# Design review: an antibody Fv against neurofascin

The target is a fibronectin type-III domain of human neurofascin: RPRDLELTDLAERSVRLTWIPGDANNSPITDYVVQFEEDQFQPGVWHDHSKYPGSVNSAVLRLSPYVNYQFRVIAINEVGSSHPSLPSERYRTSGA

The starting Fv, numbered sequentially along each chain: VH: EVQLVESGGGLIQPGGSLRLSCAASGLTIDFYEMSWVRQAPGKGLEWVSVLYKADITNYAGSVKGRFTISRDNSKNTLYLQMNSLRAEDTAVYYCAREPPKGGLDVWGQGTTVTVSS VL: DIQMTQSPSSLSASVGDRVTITCRASQSVINLLNWYQQKPGKAPKLLIYAASSLQSGVPSRFSGSGSGTDFTLTISSLQPEDFATYYCQQDYSSLPFTFGPGTKVDIK

Structure prediction before any mutation:
């Protein structure tokens, strides 16, 4: 599982998410799926945001304004997906 | 299947009013950023308005104060109330959905508004 | 307002050609730039989001690159169905969101 999620480059409707890859196990990681949770609208429900190559451990995410977000990352290899990372710290976007 | 269908276009005199509707199926509109985009005959695309999940709205300067975007979640329908219509508002009006990651990934077929005397 | 420009405004090309269209923003939009294809009488279709991410169902001959103010859409080998008008659009700022003026790609 990916771990140690970090949010940087905080902007009004974007953020950089960085994570440390987990163990590759028996197969190389091919993709990461970034998910988000919006406690204002559907608390506890996670939605897919975007997908990245397994060679990447950082991404700039476009977000909606005035929303409280948490993020998590799922690693994917040829045999399936990992358990999700622990959630990131919460981040509230502002208006542009 | 995800679908957006606009209606309410027509011919109207300058100064008149129209309300456009955008009925959604296969998606719940309150989860997405919803936009109206218009295209005058033979011209490019122009963004008109957006409605965010927190009911926050923004408008293009050319329509601000005259147009109002809204939704009715019980009918899963987006609206554009257009008042004080001008000849330059003549266009095909599209509604479109934008997920958090970006890009208007679902569009309706458009409804035509013609403003002429 | 963030002004978007596109170059060229039109071009003629043959099937199999490599086509490059550029888009410039008047200020940085980071990578929050989208590309759309529109055929006459039809709604636009999303091709590329976030500068370089290919939308589901879009052929891999389409690609996007760039960041900040300068962006490029490339069609690696033009196909008959690719003759259309292409628009860039920034979705960084809704005060307002803005489209480029379009680039028409015609058959030679």
């Amino acid at each position: 599982r990916p771990r140690d999620l970090e949010l940087t480059d905080l902007a009004e409707r974007s953020v950089r998410l960085t994570w440390i890859p987990g163990d590759a196990n028996n197969s190389p990681i091919t993709d990461y799926v970034v998910q988000f949770e919006e406690d204002q609208f559907q608390p506890g429900v996670w939605h897919d945001h975007s997908k990245y190559p397994g060679s990447v451990n950082s991404a700039v995410l476009r977000l909606s304004p005035y929303v409280n977000y948490q993020f998590r990352v799922i690693a994917i290899n040829e045999v399936g997906s990992s358990h999700p990372s622990l959630p990131s710290e919460r981040y509230r976007t502002s208006g542009a | 299947e995800v679908q957006l269908v606009e209606s309410g276009g027509g011919l109207i005199q300058p100064g008149g009013s129209l309300r456009l509707s955008c009925a959604a199926s296969g998606l719940t509109i309150d989860f997405y950023e919803m936009s109206w985009v218009r295209q005058a005959p033979g011209k490019g695309l122009e963004w008109v308005s957006v409605l965010y999940k927190a009911d926050i709205t923004n408008y293009a300067g050319s329509v601000k104060g005259r147009f109002t975007i809204s939704r009715d979640n019980s009918k899963n329908t987006l609206y554009l109330q257009m008042n004080s219509l001008r000849a330059e508002d003549t266009a095909v009006y599209y509604c479109a959905r934008e997920p958090p990651k970006g890009g208007l990934d679902v569009w309706g077929q458009g409804t035509t508004v013609t403003v002429s005397s | 307002d963030i002004q978007m420009t596109q170059s060229p405004s039109s071009l003629s090309a043959s099937v199999g050609d490599r086509v490059t269209i550029t888009c410039r923003a008047s200020q940085s939009v980071i990578n929050l730039l989208n590309w759309y294809q529109q055929k006459p009488g039809k709604a636009p279709k999303l091709l590329i989001y976030a500068a370089s991410s290919l939308q589901s169902g879009v052929p891999s001959r389409f690609s996007g690159s760039g960041s900040g103010t300068d962006f490029t859409l490339t069609i690696s080998s033009l196909q008959p169905e690719d003759f259309a008008t292409y628009y860039c659009q920034q979705d960084y700022s809704s005060l307002p969101f803005t489209f480029g003026p379009g680039t028409k790609v015609d058959i030679k």

All structures and binding changes here are computed predictions, not experimental observations.

## The CDR loops around target Arg62

Round 1 tries heavy-chain F31V with light-chain L32W/D91V, which basically pushes predicted binding nowhere. The starting design has no reliably modelled pose, whereas this variant has one. Light-chain Trp32 rests against target Ser14 and Arg62, light-chain Val91 contacts Arg62 and hydrogen-bonds to it through its backbone, and heavy-chain Val31 meets target Gln42. These contacts bring no clear gain, so the starting design remains the parent.

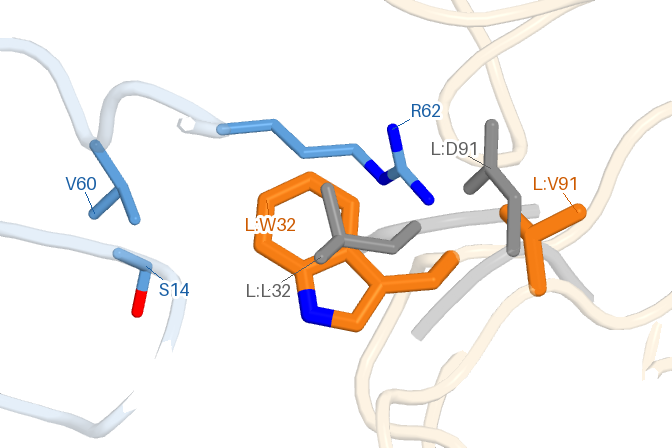
Light-chain L32W/D91V, with old side chains in gray, new ones in orange and target Ser14, Val60 and Arg62 in blue. The close-ups each come from a single predicted structure, whose polar contacts are dashed; only those that persist from model to model count as bonds in the text.

In round 2, predicted binding under heavy-chain P99Q/G102Y with light-chain N31M is impaired. Neither parent nor variant can be placed with confidence, so contacts cannot explain the decline.

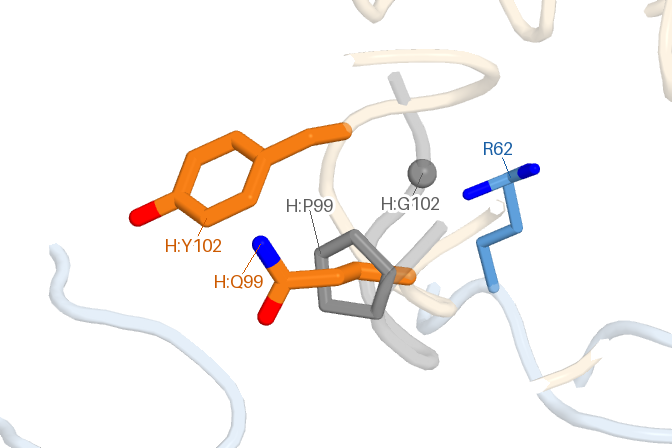
Heavy-chain P99Q/G102Y beside target Arg62.

If we introduce heavy-chain D30Y/P100S/K101N with light-chain Y92F in round 3, the model predicts tighter binding. Heavy-chain Ser100 lies against target Phe36 and hydrogen-bonds to target Glu38, Ser64 and Tyr69, while its backbone bonds to target Arg62. Heavy-chain Asn101 rests on target His49 and bonds to its backbone. Heavy-chain Tyr30 meets target Phe41, and light-chain Phe92 grazes target Arg13. Neutral hydrogen-bonding side chains plausibly suit this partly polar surface, though no single mutation can take the credit. All four carry forward.

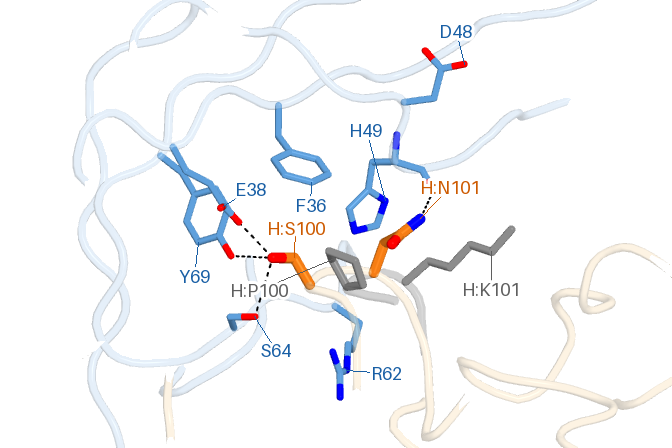
Heavy-chain P100S/K101N among target Phe36, Glu38, Asp48, His49, Arg62, Ser64 and Tyr69.

## Target His49 and the charged contacts

In round 4, heavy-chain P99F/N101F with light-chain F97Y pushes predicted binding sharply downward. In the parent, the backbone of heavy-chain Pro99 bonds to target Arg62, heavy-chain Asn101 bonds to target His49, and light-chain Phe97 only brushes target Arg13. The variant has no dependable pose. Losing both proline's rigidity and asparagine's amide may unsettle CDR-H3.

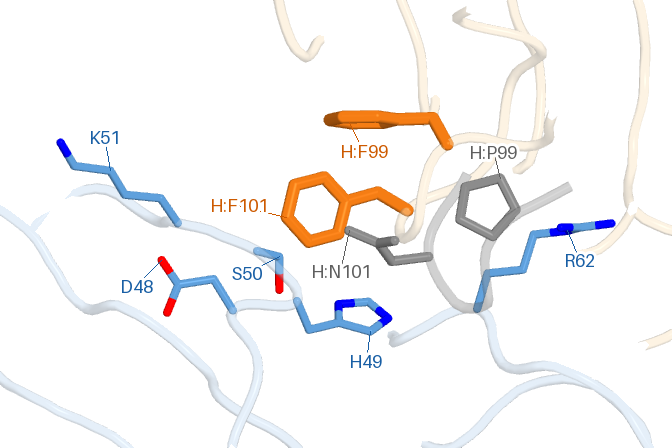
Heavy-chain P99F/N101F with target Asp48, His49, Ser50, Lys51 and Arg62.

Modelled binding under round 5's heavy-chain N101Y and light-chain D91Q is severely impaired. The amide that bonds to target His49 is again removed, as is the charge with which light-chain Asp91 forms a salt bridge to target Arg62. Either loss could matter, and the model cannot place the variant reliably.

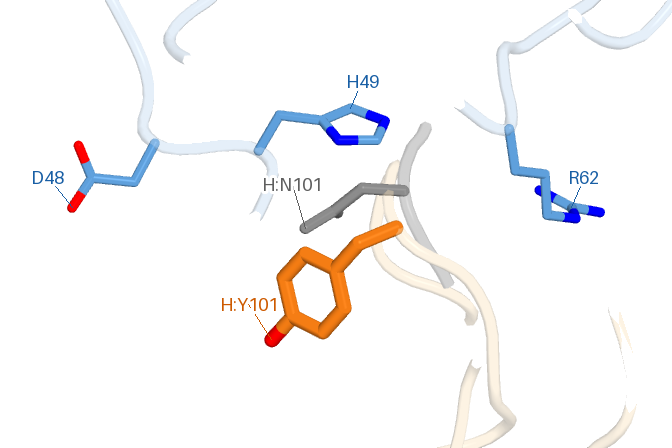
Heavy-chain N101Y near target Asp48, His49 and Arg62.

If we introduce heavy-chain K53S/E98D in round 6, we can expect much looser binding. The parent's Lys53 forms a salt bridge with target Glu38 and lies along target Phe41 and Ser64, while its Glu98 pairs with target Arg62. Serine lacks lysine's charge and length, and aspartate is one carbon shorter than glutamate. Both pairings may suffer, although there is no trustworthy pose to show it.

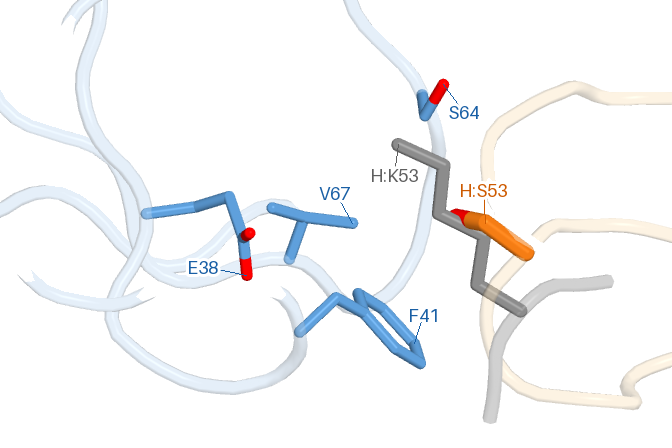
Heavy-chain K53S with target Glu38, Phe41, Ser64 and Val67.

## CDR-H3 against target Phe36 and Glu38

Basically, round 7's heavy-chain A54P/S100P drives computed binding far downward. The parent's Ala54 only skims target Phe41 and Tyr66, but its Ser100 bonds to target Glu38, Ser64 and Tyr69. Proline has no hydroxyl for those bonds and restricts the backbone at both sites, which may be why no clear pose emerges.

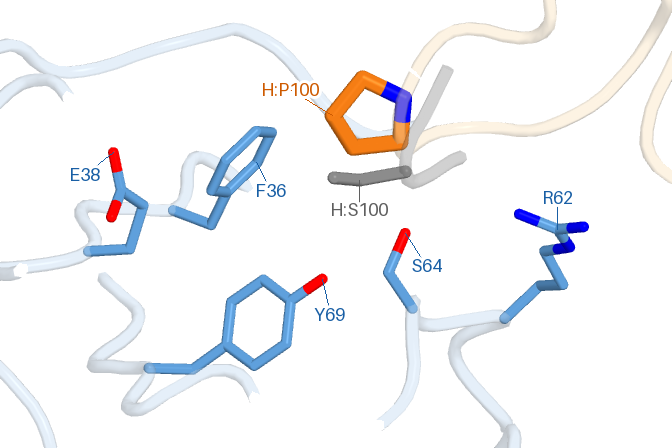
Heavy-chain S100P with target Phe36, Glu38, Arg62, Ser64 and Tyr69.

In round 8, binding under heavy-chain E33Y/P99H/S100W/N101D is predicted to be greatly impaired. The mutations remove the acid that pairs heavy-chain Glu33 with target Arg13 and rewrite the CDR-H3 stretch that bonds to target Glu38, His49 and Arg62. With so many changes and no reliable pose, the cause cannot be narrowed down.

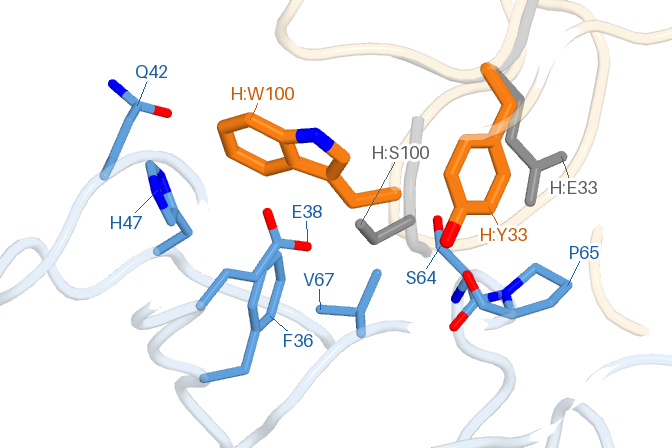
Heavy-chain E33Y/S100W, laid onto the parent's pose, with target Phe36, Glu38, Gln42, His47, Ser64, Pro65 and Val67.

If we introduce heavy-chain Y30D/S100P/N101R in round 9, the prediction is looser binding. On the heavy chain, Asp30 gives up the contact with target Phe41. Pro100 keeps the contact with target Phe36 and the backbone bond to target Arg62, but loses serine's side-chain bonds. Arg101 touches target His49 without bonding to it. Nearby contacts rearrange, and heavy-chain Glu33 gains a salt bridge to target Arg62, apparently too little to compensate. The round 3 design remains the parent.

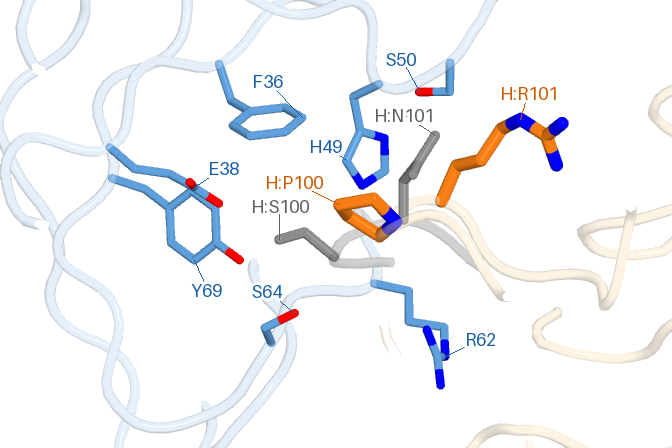
Heavy-chain S100P/N101R with target Phe36, Glu38, His49, Ser50, Arg62, Ser64 and Tyr69.

## The surface around target Arg13 and Pro65

In round 10, heavy-chain E33D with light-chain L95F/F97L pushes predicted binding upward. Heavy-chain Asp33 keeps the salt bridge to target Arg13 and gains a hydrogen bond to target Ser64, which heavy-chain Ser100 releases. Heavy-chain Glu98 now also pairs with target Arg13, heavy-chain Ala54 meets target Tyr66, and light-chain Ile30 meets target Val60.

Light-chain position 95 trades packing against target Ala96 for a glancing contact with target Glu12, and position 97 stays marginal. The shorter acid may let the loops seat better, but its effect is not isolated. This variant becomes the parent.

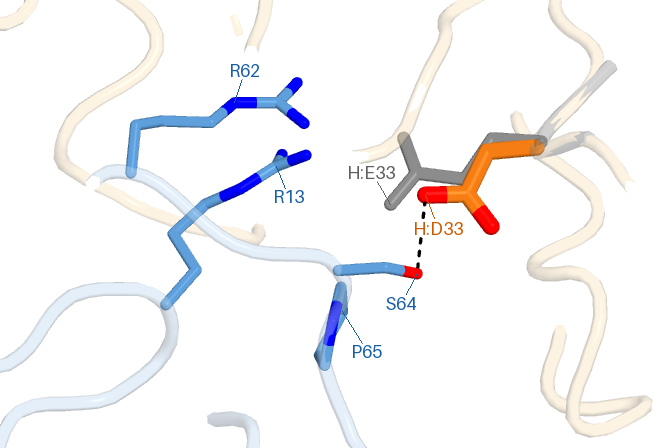
Heavy-chain E33D with target Arg13, Arg62, Ser64 and Pro65.

Computed binding under round 11's heavy-chain Y30W/P99K and light-chain D91Q is impaired. Heavy-chain Trp30 only grazes target Phe41, where tyrosine packs, and heavy-chain Lys99 loses proline's backbone bond to target Arg62. Light-chain Gln91 still lies against that arginine, but a backbone hydrogen bond replaces the salt bridge. A poorer hold on Arg62 probably contributes, as may the lost bond from heavy-chain Ser100 to target Glu38.

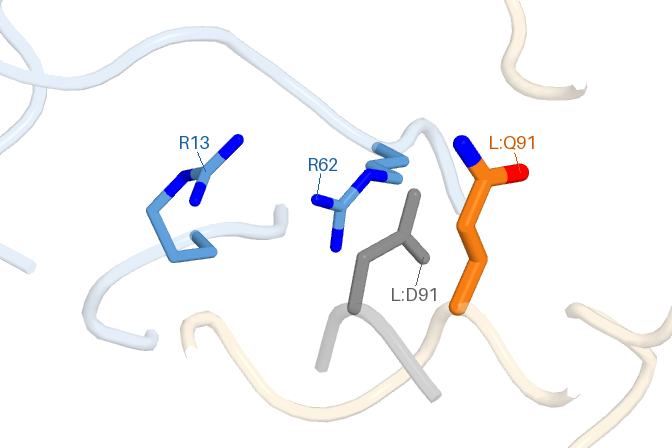
Light-chain D91Q beside target Arg13 and Arg62.

If we introduce heavy-chain Y52F/S100Y in round 12, what the model shows is roughly steady binding. Heavy-chain Phe52 keeps target Pro65 and exchanges target Tyr66 for Arg13. Heavy-chain Tyr100 loses serine's hydrogen bonds, but lies against target Phe36 and His47 and bonds through its backbone to target His49. A large ring can therefore fit, perhaps replacing polar bonds with aromatic packing. The parent is unchanged.

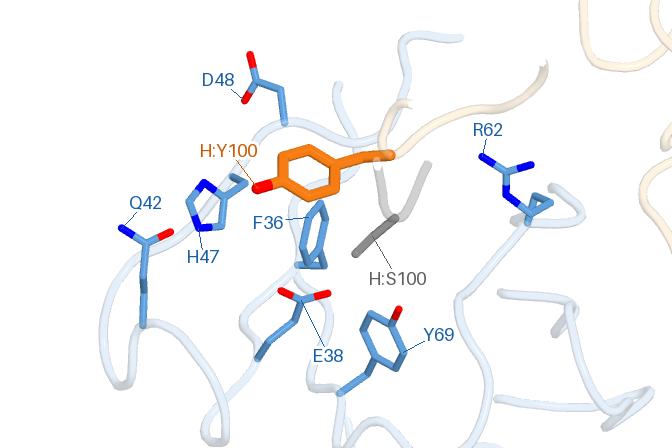
Heavy-chain S100Y with target Phe36, Glu38, Gln42, His47, Asp48, Arg62 and Tyr69.

## The target stretch from Val60 to Tyr66

Basically, round 13's heavy-chain G102R with light-chain I30S moves predicted binding upward. Heavy-chain Gly102 hardly reaches target Arg62, whereas Arg102 bonds to it through its backbone, so the new charge has no evident partner. Light-chain Ser30 gives up most of isoleucine's contact with target Val60, while light-chain Leu32 gains target Ser14 and light-chain Phe92 gains target Ala11. A small reseating of the Fv may explain the gain. Both mutations carry forward.

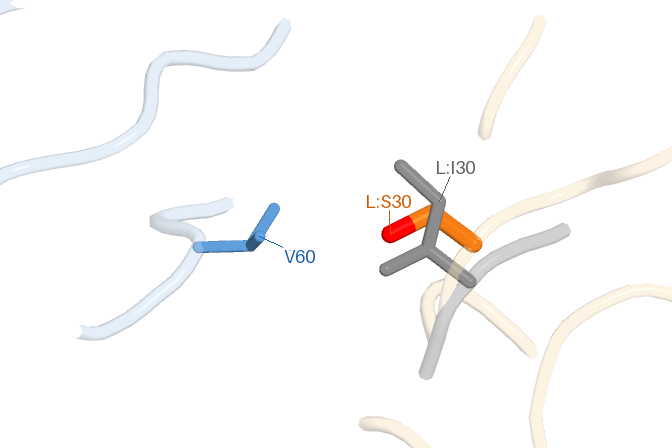
Light-chain I30S beside target Val60.

In round 14, modelled binding under heavy-chain A54L/E98D is badly impaired. Heavy-chain position 54 shifts from target Tyr66 to Phe41, and heavy-chain Phe31 loses its own contact with that phenylalanine. Heavy-chain Asp98 retains the salt bridges to target Arg13 and Arg62 but no longer packs against the latter. Leucine may crowd its neighbour, or the shorter acid may fit less closely. Regained bonds from heavy-chain Ser100 to target Ser64 and Tyr69 do not rescue the variant.

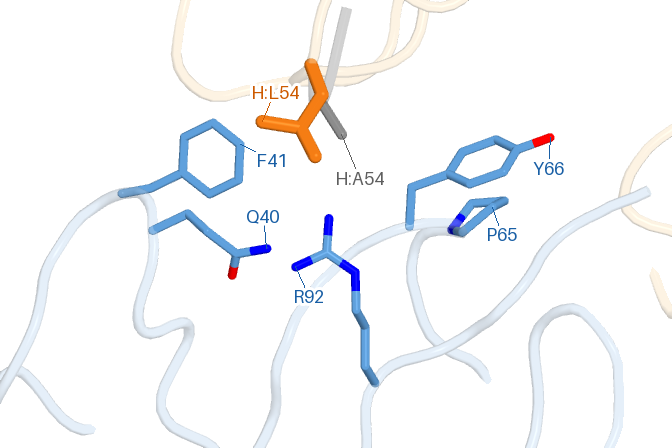
Heavy-chain A54L with target Gln40, Phe41, Pro65, Tyr66 and Arg92.

If we introduce heavy-chain D33Y/A54K/G103D in round 15, much looser binding is predicted. The parent's Asp33 bonds to target Ser64, its Ala54 sits against target Tyr66, and its Gly103 skims target Arg62. Each replacement is larger and alters charge, so crowding or electrostatics could be responsible, but the pose is too uncertain to tell.

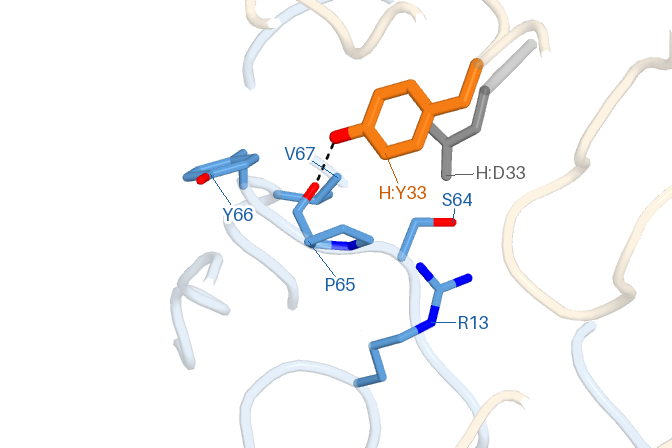
Heavy-chain D33Y with target Arg13, Ser64, Pro65, Tyr66 and Val67.

## CDR-H3 and the light-chain edge

In round 16, heavy-chain S100R with light-chain S94R pushes computed binding steeply downward. Heavy-chain Arg100 keeps serine's backbone bonds and forms a salt bridge with target Glu38. Light-chain Arg94 loses serine's side-chain bonds to target Glu12 and the target Ala96 backbone, while adding contacts with target Tyr66 and Gly95. Light-chain Leu32 leaves target Ser14. These contacts do not readily explain so large a drop, though partly burying two charges may be costly.

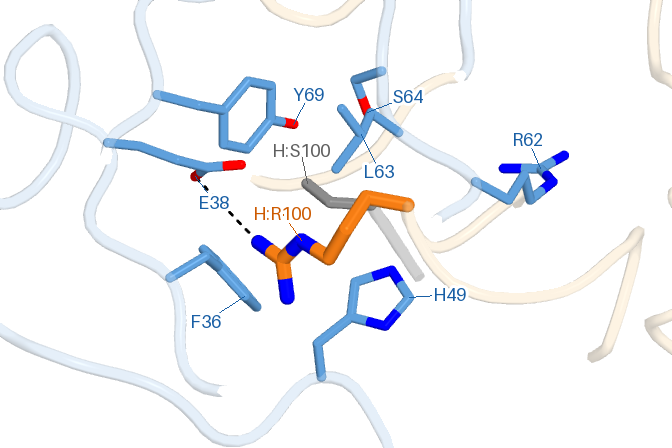
Heavy-chain S100R with target Phe36, Glu38, His49, Arg62, Leu63, Ser64 and Tyr69.

Predicted binding under round 17's light-chain L32Y/S93A is strongly impaired. Light-chain Tyr32 gains a bond to the backbone of target Arg62 but loses leucine's contact with target Ser14, and light-chain Ala93 settles against target Arg13, which serine only brushes. Heavy-chain Pro99 and Ser100 lose their respective backbone bonds to target Arg62 and Leu63, and heavy-chain Tyr52 leaves target Tyr66. The local gains seem to come at the expense of the heavy chain's fit.

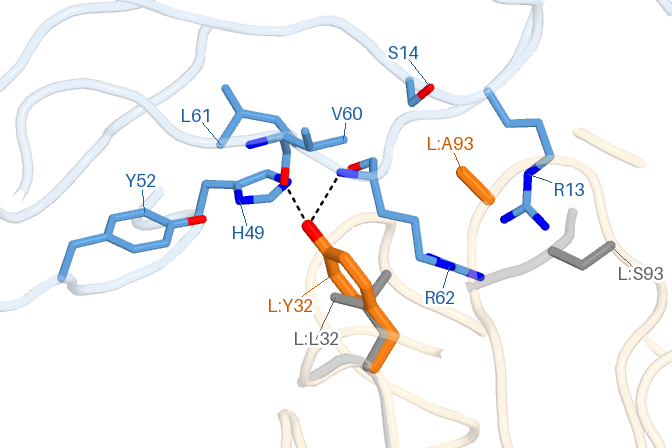
Light-chain L32Y/S93A, with the parent laid onto the new pose, near target Arg13, Ser14, His49, Tyr52, Val60, Leu61 and Arg62.

## The whole interface

The best design is that of round 13, carrying heavy-chain D30Y/E33D/P100S/K101N/G102R and light-chain I30S/Y92F/L95F/F97L. Its predicted binding is far better than the starting design's, with moderate confidence in the modelled interface.

Its sequence: VH: EVQLVESGGGLIQPGGSLRLSCAASGLTIYFYDMSWVRQAPGKGLEWVSVLYKADITNYAGSVKGRFTISRDNSKNTLYLQMNSLRAEDTAVYYCAREPSNRGLDVWGQGTTVTVSS VL: DIQMTQSPSSLSASVGDRVTITCRASQSVSNLLNWYQQKPGKAPKLLIYAASSLQSGVPSRFSGSGSGTDFTLTISSLQPEDFATYYCQQDFSSFPLTFGPGTKVDIK

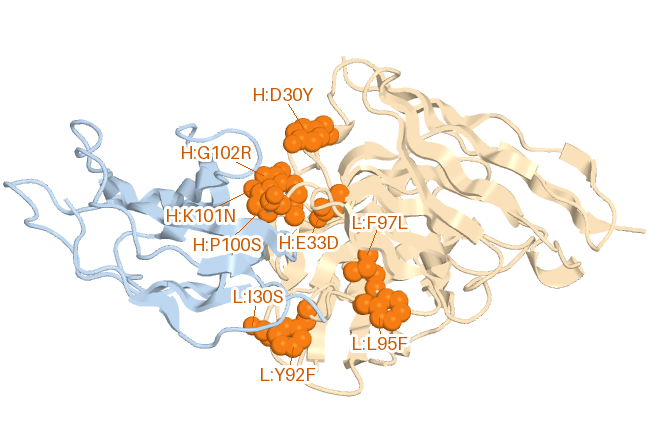
The final complex, with the target in pale blue, the Fv in pale orange and side chains that differ from the start as orange spheres.

Every round changes several residues, so preferences at single positions are inferences. The predictions favor acids facing the target's arginines: heavy-chain Glu98 for Arg13 and Arg62, and light-chain Asp91 for Arg62, with heavy-chain Asp33 bonding to target Ser64 nearby. In CDR-H3 they favor Pro99 and a backbone that bonds to target Arg62 at positions 99, 100 and 102. Small polar side chains complete the network: heavy-chain Ser100 at target Glu38, heavy-chain Asn101 at target His49, and light-chain Ser94 at target Glu12. Tyrosine is tolerated at heavy-chain position 100, at least alongside Y52F.

Around this polar centre, they favor aromatic and aliphatic packing. Heavy-chain Tyr30 and Phe31 cover target Phe41, beside the salt bridge from heavy-chain Lys53 to target Glu38. Heavy-chain Tyr52, Ala54 and Ile56 meet target Tyr66, and light-chain Leu32 spans target Ser14 and Arg62.

The changes to avoid are those that recur in variants predicted to bind less well. On the light chain, that means glutamine at position 91. On the heavy chain, it means replacing Pro99 or Asn101, enlarging Ala54, shortening Glu98, restoring proline at 100 or placing tyrosine at 33.